# Binder edits against the TY-Chap N-terminal domain-containing protein from Arachnia

Target sequence: MMWDEFEKRLFSTVMAFPSHTILIVGVPDQAGKAGTPFVQFGGIYAFGHNTTMTAELSMLNAGNQRVVFTDAQQAEFRELGFAPDEDGFTWKQELPWPTPSVIIRNVVRACVIRLRDIGGVDSPKRLVYKAWSYPDYRDEIPEEERSVGTDELDLPTLGLQREHT

Starting minibinder: MSENSEELAREFAEARAKAMEKDGEIDDVEEALAELKAAKTIKEIYDVFKKHIKKGKNWRYLYKFEYIFGINQ

A model of the two together, with the target as the first chain:
Amino acid sequence: MMWDEFEKRLFSTVMAFPSHTILIVGVPDQAGKAGTPFVQFGGIYAFGHNTTMTAELSMLNAGNQRVVFTDAQQAEFRELGFAPDEDGFTWKQELPWPTPSVIIRNVVRACVIRLRDIGGVDSPKRLVYKAWSYPDYRDEIPEEERSVGTDELDLPTLGLQREHT
Amino acid sequence: MSENSEELAREFAEARAKAMEKDGEIDDVEEALAELKAAKTIKEIYDVFKKHIKKGKNWRYLYKFEYIFGINQ
């Protein structure tokens, strides 16, 4: 798989993103290779009202060292809708859901820039993903009645290997 | 310059707790910060963080912490 195909597959996956779902795409964790580059998506679904999606670009490279984005990279990420998150470990965009497809193309482009150009991932064949659904977090439902999330989800449209725990 | 993983995990959790206070999403930020300061391992930091963010929609920060710092992986 080439980077153009990965970009198309990520776009298609995000356009059909499941509710209550976390997706992380990155390089597999390996001994002595801490701080791998990754991107993250989080689907937030509230019945009857505002549904949001978050997209995040890691600020970590190998060795748990924060990457310093160049001024040009920061300007490009801001133009694509991202800003630093308050924890200091990602750049983040929050989107209403659904959102126009042109905005999703910008989000996906930013992910490719982060992984390929800044992260040094020379082929999307090196990428793996983790995906799962998180439990219902609505406070008005007693905890014992809340749905439990799913530990692992398949997202076959990505065309990537799923990283197992 | 890289710091040890415990210091990075504490930094993440402290920054997130302070951000959640600004948004009204944490009940007792001073208790959370005091407990984070006392925690020594990544697991201890995670358990304190999980305890304080278990309320509401902020579960995504748990998964972000887990992935970055290798908890429950």
């Amino acid at each position: 798989m080439m980077w153009d195909e990965f970009e198309k597959r990520l776009f298609s996956t995000v356009m059909a993103f499941p509710s209550h779902t976390i997706l992380i795409v990155g390089v597999p964790d390996q001994a002595g290779k801490a701080g791998t580059p990754f991107v993250q998506f989080g689907g937030i679904y509230a019945f009857g009202h505002n549904t949001t999606m978050t997209a995040e670009l890691s600020m970590l490279n190998a060795g748990n060292q924060r990457v310093v984005f160049t001024d040009a990279q920061q300007a490009e990420f801001r133009e694509l809708g991202f800003a630093p998150d308050e924890d200091g470990f990602t750049w983040k965009q929050e989107l209403p859901w659904p959102t126009p497809s042109v905005i999703i193309r910008n989000v996906v482009r930013a992910c490719v820039i982060r992984l390929r150009d800044i992260g040094g991932v020379d082929s999307p064949k090196r990428l793996v993903y983790k995906a799962w659904s998180y439990p219902d977090y609505r406070d008005e439902i007693p905890e014992e009645e809340r749905s439990v999330g799913t530990d692992e989800l398949d997202l076959p449209t990505l065309g990537l290997q799923r990283e197992h725990t | 310059m890289s710091e040890n993983s415990e210091e990075l995990a504490r930094e993440f959790a402290e920054a997130r707790a302070k951000a959640m206070e600004k948004d009204g999403e944490i009940d007792d930020v001073e208790e959370a910060l005091a407990e984070l300061k006392a925690a020594k391992t990544i697991k201890e930091i995670y358990d304190v963080f999980k305890k304080h963010i278990k309320k509401g929609k902020n579960w995504r920060y748990l998964y972000k912490f887990e992935y970055i710092f290798g908890i429950n992986q």

Every structure and binding outcome here was computed, and none was measured.

## Glu11 to Phe, Lys57 to Phe, Tyr67 to Phe

Changing the binder's Glu11, Lys57 and Tyr67 to Phe gave a predicted affinity loss against the starting design. Position 11, on the first helix, gave up a salt bridge to target Arg66 for only glancing contacts. On the fourth helix, Phe57 reached target Tyr45, and Phe67 kept the contacts with target Ile24 and Phe38. The lost charge pair may have mattered, but it was not tested alone.

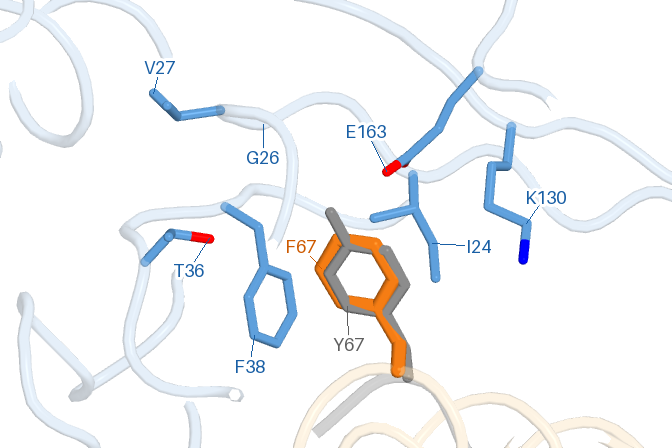
Tyr67 to Phe near target Ile24, Phe38 and Lys130, with the old side chain gray, the new one orange and target residues blue. Only one of the repeated predictions is pictured each time, with dashes for its possible hydrogen bonds; only those that persist from model to model count as bonds in the text.

## Ala19 to Asn

The Ala19 to Asn variant, modelled with the target, was seemingly a weaker binder. Both side chains lay against target Glu86, so contacts explained little. Asparagine's poorer fit in a helix may have contributed.

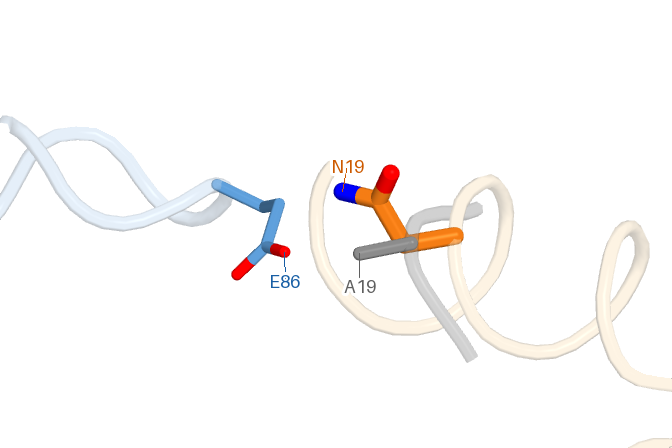
Ala19 to Asn beside target Glu86.

## Leu8 to Ser, Tyr63 to His

According to the model, Leu8 to Ser with Tyr63 to His likely diminished binding greatly. Ser8 only grazed target Phe89, which leucine had covered. His63 hydrogen-bonded to target Trp132 but lost tyrosine's contact with target Ile22. Both edits removed nonpolar surface, plausibly costing more than the new bond repaid.

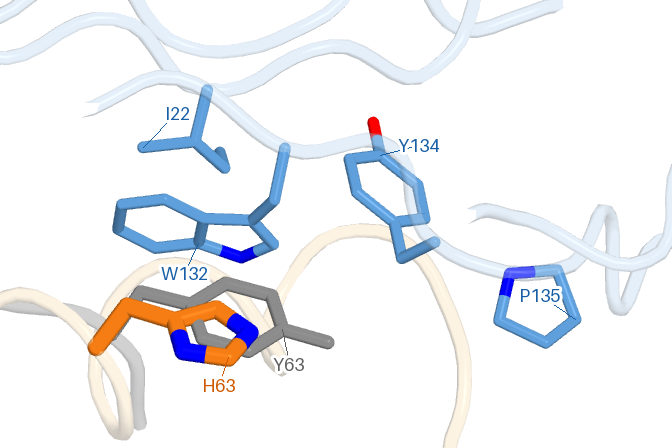
Tyr63 to His near target Ile22 and Trp132.

## Met1 to Ser

For the Met1 to Ser variant, predicted binding probably stayed about the same. Neither residue made lasting contact with the target, and the starting design remained the running best.

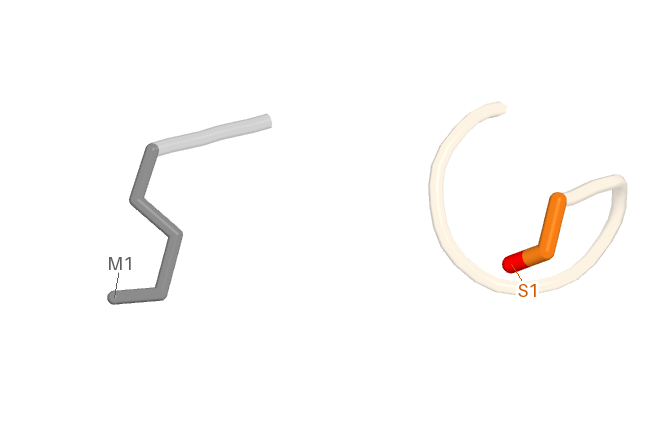
Met1 to Ser, with the old binder overlaid on the new pose and no target residue near enough to draw.

## Lys57 to Pro, Asn72 to Lys

The likely effect of Lys57 to Pro with Asn72 to Lys was stronger predicted binding, and this variant became the running best. Lys57 had only brushed target Tyr137, whereas proline rested against it and target Ile44. Binder Trp59 gained target Tyr134 and Pro135, while binder Arg60 gained target Ile22 and lost its salt bridge to target Glu94. Position 72 stayed off the interface. Proline may have seated the start of the fourth helix better, though neither edit was isolated.

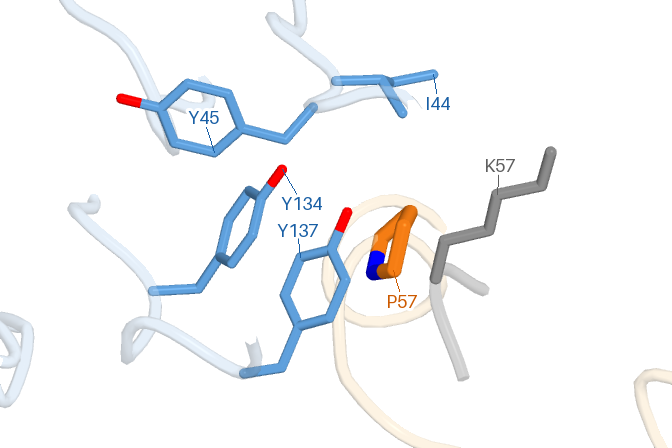
Lys57 to Pro near target Ile44 and Tyr137.

## Glu11 to Arg, Arg60 to Glu, Tyr67 to Phe

Combining Glu11 to Arg, Arg60 to Glu and Tyr67 to Phe brought a predicted drop in affinity. Arg11 faced target Arg66, and Glu60 approached target Glu56. Phe67 widened its contacts, including a backbone hydrogen bond to target Gly35, but the like-charge pairs may have outweighed that.

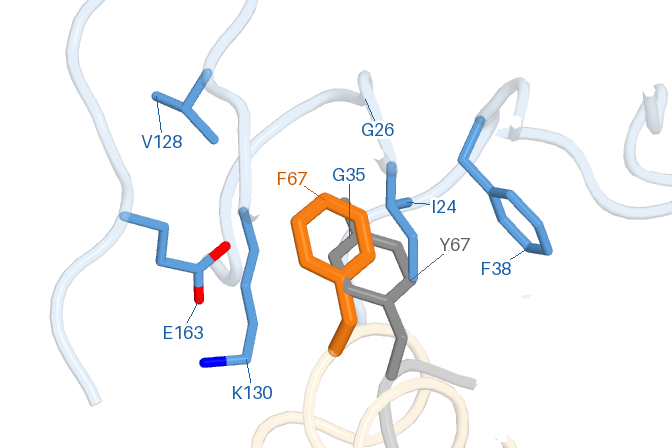
Tyr67 to Phe among target Ile24, Gly35, Phe38 and Lys130.

## Asn4 to His, Ala15 to Arg, Lys55 to Pro

Modelled in complex, the variant with Asn4 to His, Ala15 to Arg and Lys55 to Pro appeared to bind more strongly and became the running best. Ala15 had touched target Asp87. Arginine also lay along target Glu86 and hydrogen-bonded to its backbone, suiting this acidic loop despite nearby target Arg66. Pro55 brought a previously unengaged loop position against target Pro135 and Tyr137, while position 4 stayed clear. Either new set of contacts could have supplied the gain.

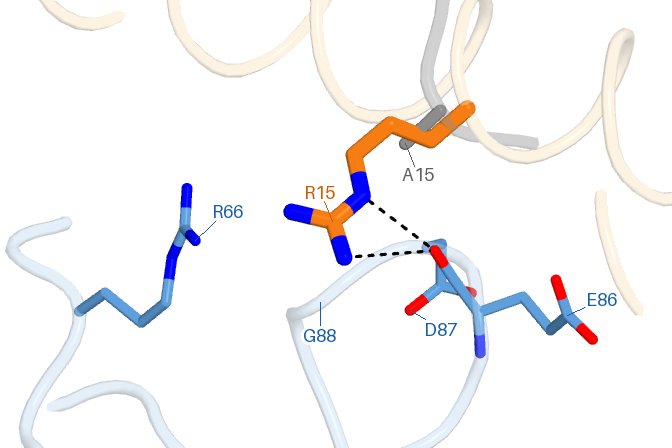
Ala15 to Arg near target Arg66, Glu86 and Asp87.

## Pro57 to Val, Tyr67 to Ala

The model suggested that Pro57 to Val with Tyr67 to Ala weakened binding sharply. Val57 kept target Ile44 but lost target Tyr134 and Arg138. Ala67 kept target Phe38 but lost target Ile24 and Lys130. The binder also sat differently, perhaps because both anchors had loosened.

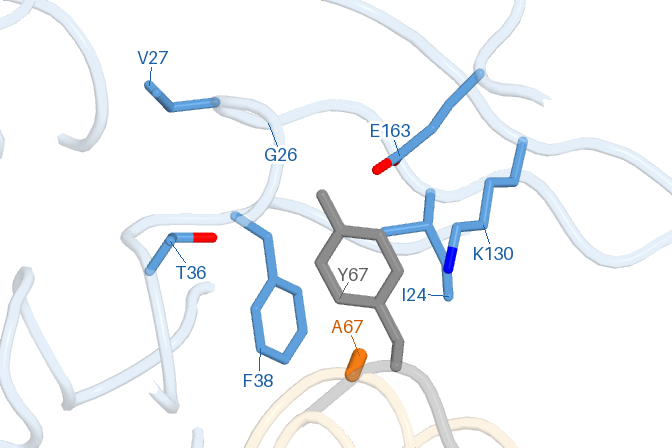
Tyr67 to Ala near target Ile24, Phe38 and Lys130.

## Phe12 to Tyr, Arg15 to His, Arg60 to Glu

With Phe12 to Tyr, Arg15 to His and Arg60 to Glu, predicted binding probably deteriorated severely. Tyr12 retained target Phe89 but left target Asp87, and His15 lost the hydrogen bond to target Glu86. Glu60 again neared target Glu56, and binder Arg16 lost its salt bridge to target Asp85. The damage could not be assigned to one edit.

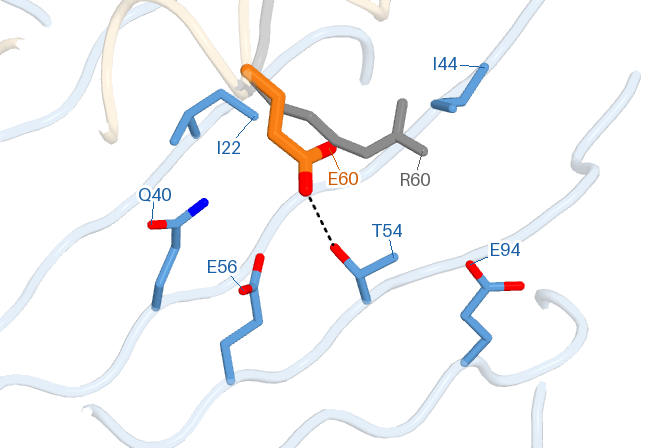
Arg60 to Glu near target Ile22, Ile44 and Glu56.

## Trp59 to Met

The likely effect of Trp59 to Met was neither stronger nor weaker predicted binding. Methionine kept the contact with target Pro135 and added target Tyr134, suggesting that a flexible nonpolar chain sufficed here. The running best kept tryptophan.

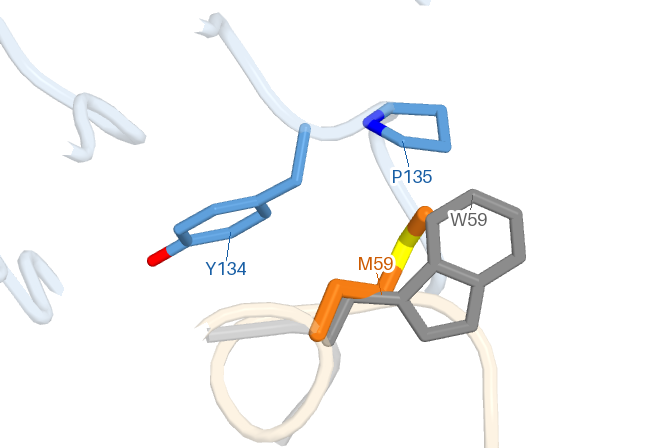
Trp59 to Met beside target Tyr134 and Pro135.

## Ala19 to Lys, Tyr67 to His

Ala19 to Lys with Tyr67 to His lowered predicted affinity. Lys19 formed a salt bridge with target Glu86, but binder Arg16 lost its bridges to target Asp85 and Asp87. His67 kept target Ile24 and Phe38 but lost target Lys130. The new charge pair apparently did not cover these losses.

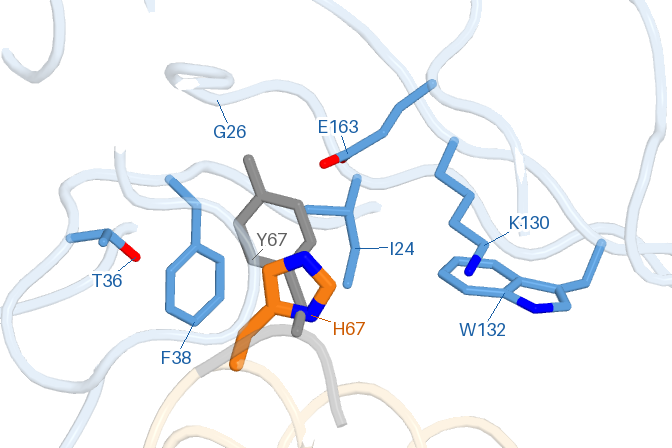
Tyr67 to His near target Ile24, Phe38 and Lys130.

## Ile71 to Val

The modelled Ile71 to Val variant seemed a far weaker binder. Neither side chain steadily touched the target, so direct contacts offered no explanation. Binder Arg16 again lost its salt bridges, hinting at an indirect effect on the binder's shape.

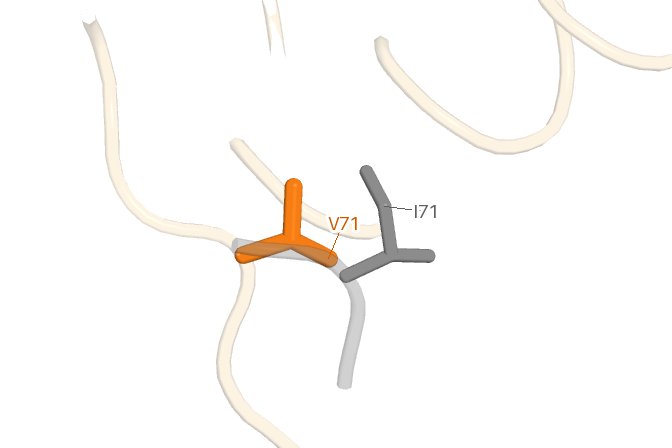
Ile71 to Val, with no target residue near enough to draw.

## Pro57 to Leu, Lys64 to Gln

Judging by the model, Pro57 to Leu with Lys64 to Gln likely cut binding substantially. Lys64 had formed salt bridges with target Glu56, Asp85 and Asp87 and a hydrogen bond with target Thr90. Neutral glutamine hydrogen-bonded to target Gln40 and Glu56 but could not balance the acidic cluster's charge. Leu57 also lost target Arg138, so the cost may have been shared.

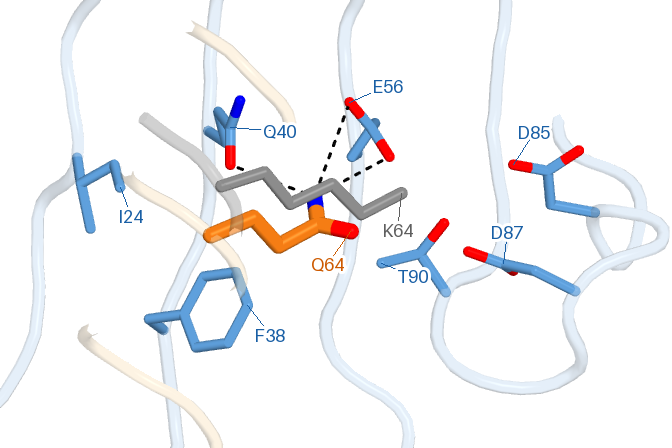
Lys64 to Gln among target Gln40, Glu56, Asp85 and Asp87.

## Arg60 to Glu

For Arg60 to Glu alone, predicted binding probably worsened. Glutamate kept target Ile22 and gained a salt bridge to target Lys92, but lost target Ile44 and sat near target Glu56. That repulsion appeared in every Glu60 variant, making it a plausible cause.

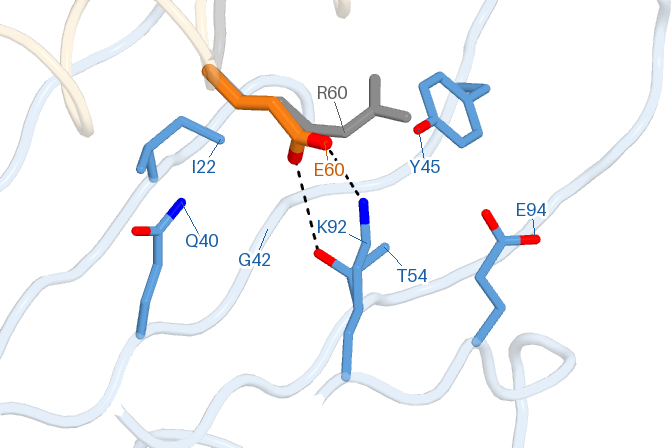
Arg60 to Glu near target Ile22, Lys92 and Glu94.

## Leu8 to Phe, Arg15 to Ser, Tyr63 to Trp

The likely result of Leu8 to Phe, Arg15 to Ser and Tyr63 to Trp was much weaker predicted binding. Phe8 kept target Phe89 but lost target Asn64, and Ser15 lost target Glu86. Trp63 added target Tyr137, yet the binder moved and its Pro57 left target Ile44 and Tyr134. The larger rings may have disturbed the fit, though arginine's removal could also have mattered.

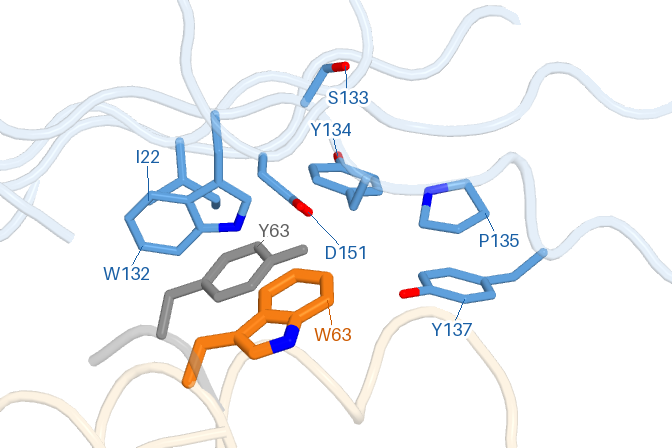
Tyr63 to Trp near target Ile22, Trp132, Tyr134 and Tyr137.

## Arg16 to Asn

Arg16 to Asn produced a large predicted affinity loss. Salt bridges to target Asp85 and Asp87 gave way to a hydrogen bond with the latter, and binder Arg15 lost its bond to target Glu86. This loop appeared to need a long, positive side chain.

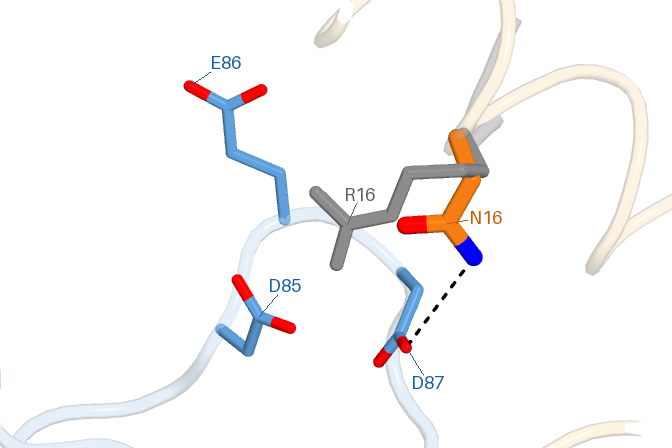
Arg16 to Asn beside target Asp85, Glu86 and Asp87.

## Lys64 to Glu

The Lys64 to Glu variant, as modelled, was seemingly a much poorer binder. The complex could not be placed reliably, leaving no new contacts to interpret. An acid would presumably be repelled by target Glu56, Asp85 and Asp87, which lysine had bridged.

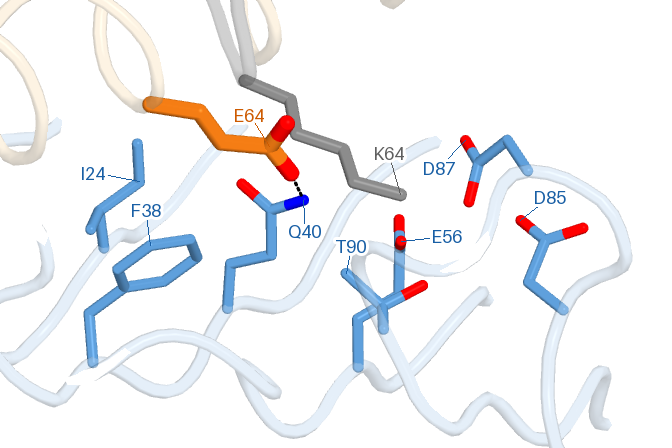
Lys64 to Glu with target Glu56, Asp85, Asp87 and Thr90.

## Met1 to Ser

By the model's account, Met1 to Ser likely enhanced binding, and it was kept. Methionine had only skimmed target Lys33, and serine made no lasting contact. Binder Lys22 gained a salt bridge to target Glu86, but the cause was unclear, and the same edit had earlier been neutral.

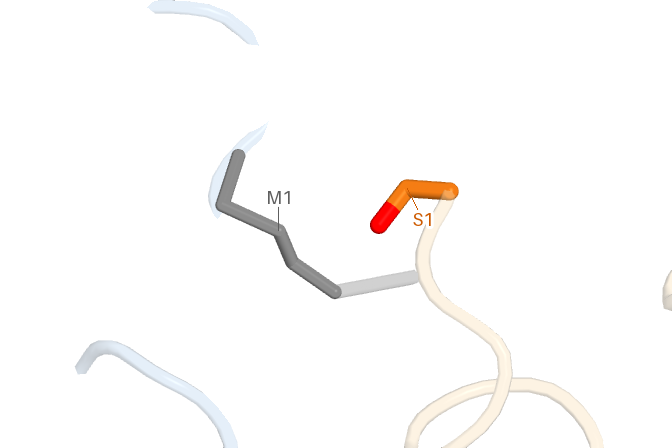
Met1 to Ser, with the previous binder superimposed on the new pose and no target residue close enough to show.

## The overall best design

The best design carried Met1 to Ser, Asn4 to His, Ala15 to Arg, Lys55 to Pro, Lys57 to Pro and Asn72 to Lys. It was predicted to bind far better than the start, with a confidently modelled interface.

Final sequence: SSEHSEELAREFAERRAKAMEKDGEIDDVEEALAELKAAKTIKEIYDVFKKHIKPGPNWRYLYKFEYIFGIKQ

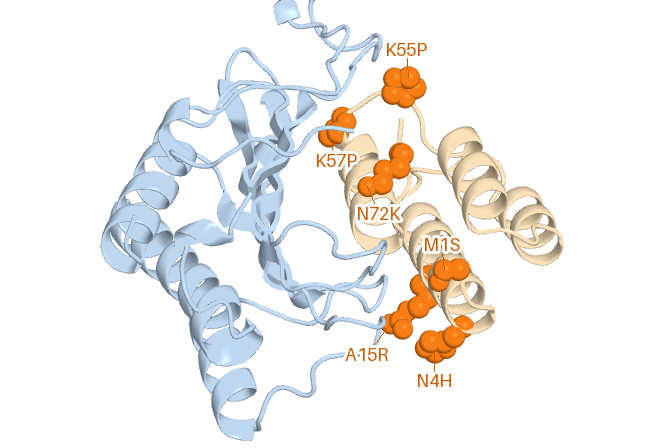
The whole final complex, with the target pale blue, the binder pale orange and side chains that differ from the start as orange spheres.

## What the predictions favored

The predictions favored positive charge against the target's Glu56 and its loop from Asp85 to Asp87. Binder Lys64 and Arg16 had the clearest support, with Arg15 alongside. Binder Arg60 was preferred to glutamate, and binder Glu11 complemented target Arg66.

Nonpolar contacts surrounded these charges. Binder Leu8, Phe12, Ile68 and Phe69 covered target Phe89, binder Tyr63 met target Ile22 and Trp132, and binder Tyr67 met target Ile24 and Phe38. Binder Pro55 and Pro57 fitted the target loop from Tyr134 to Arg138, where binder position 59 accepted tryptophan or methionine. Support for the tyrosines and prolines came only from combined edits.

The predictions argued against acids at binder positions 60 and 64, losing the charge at 16, replacing Ala19 with asparagine, and trimming Ile71, even though it lay outside the interface.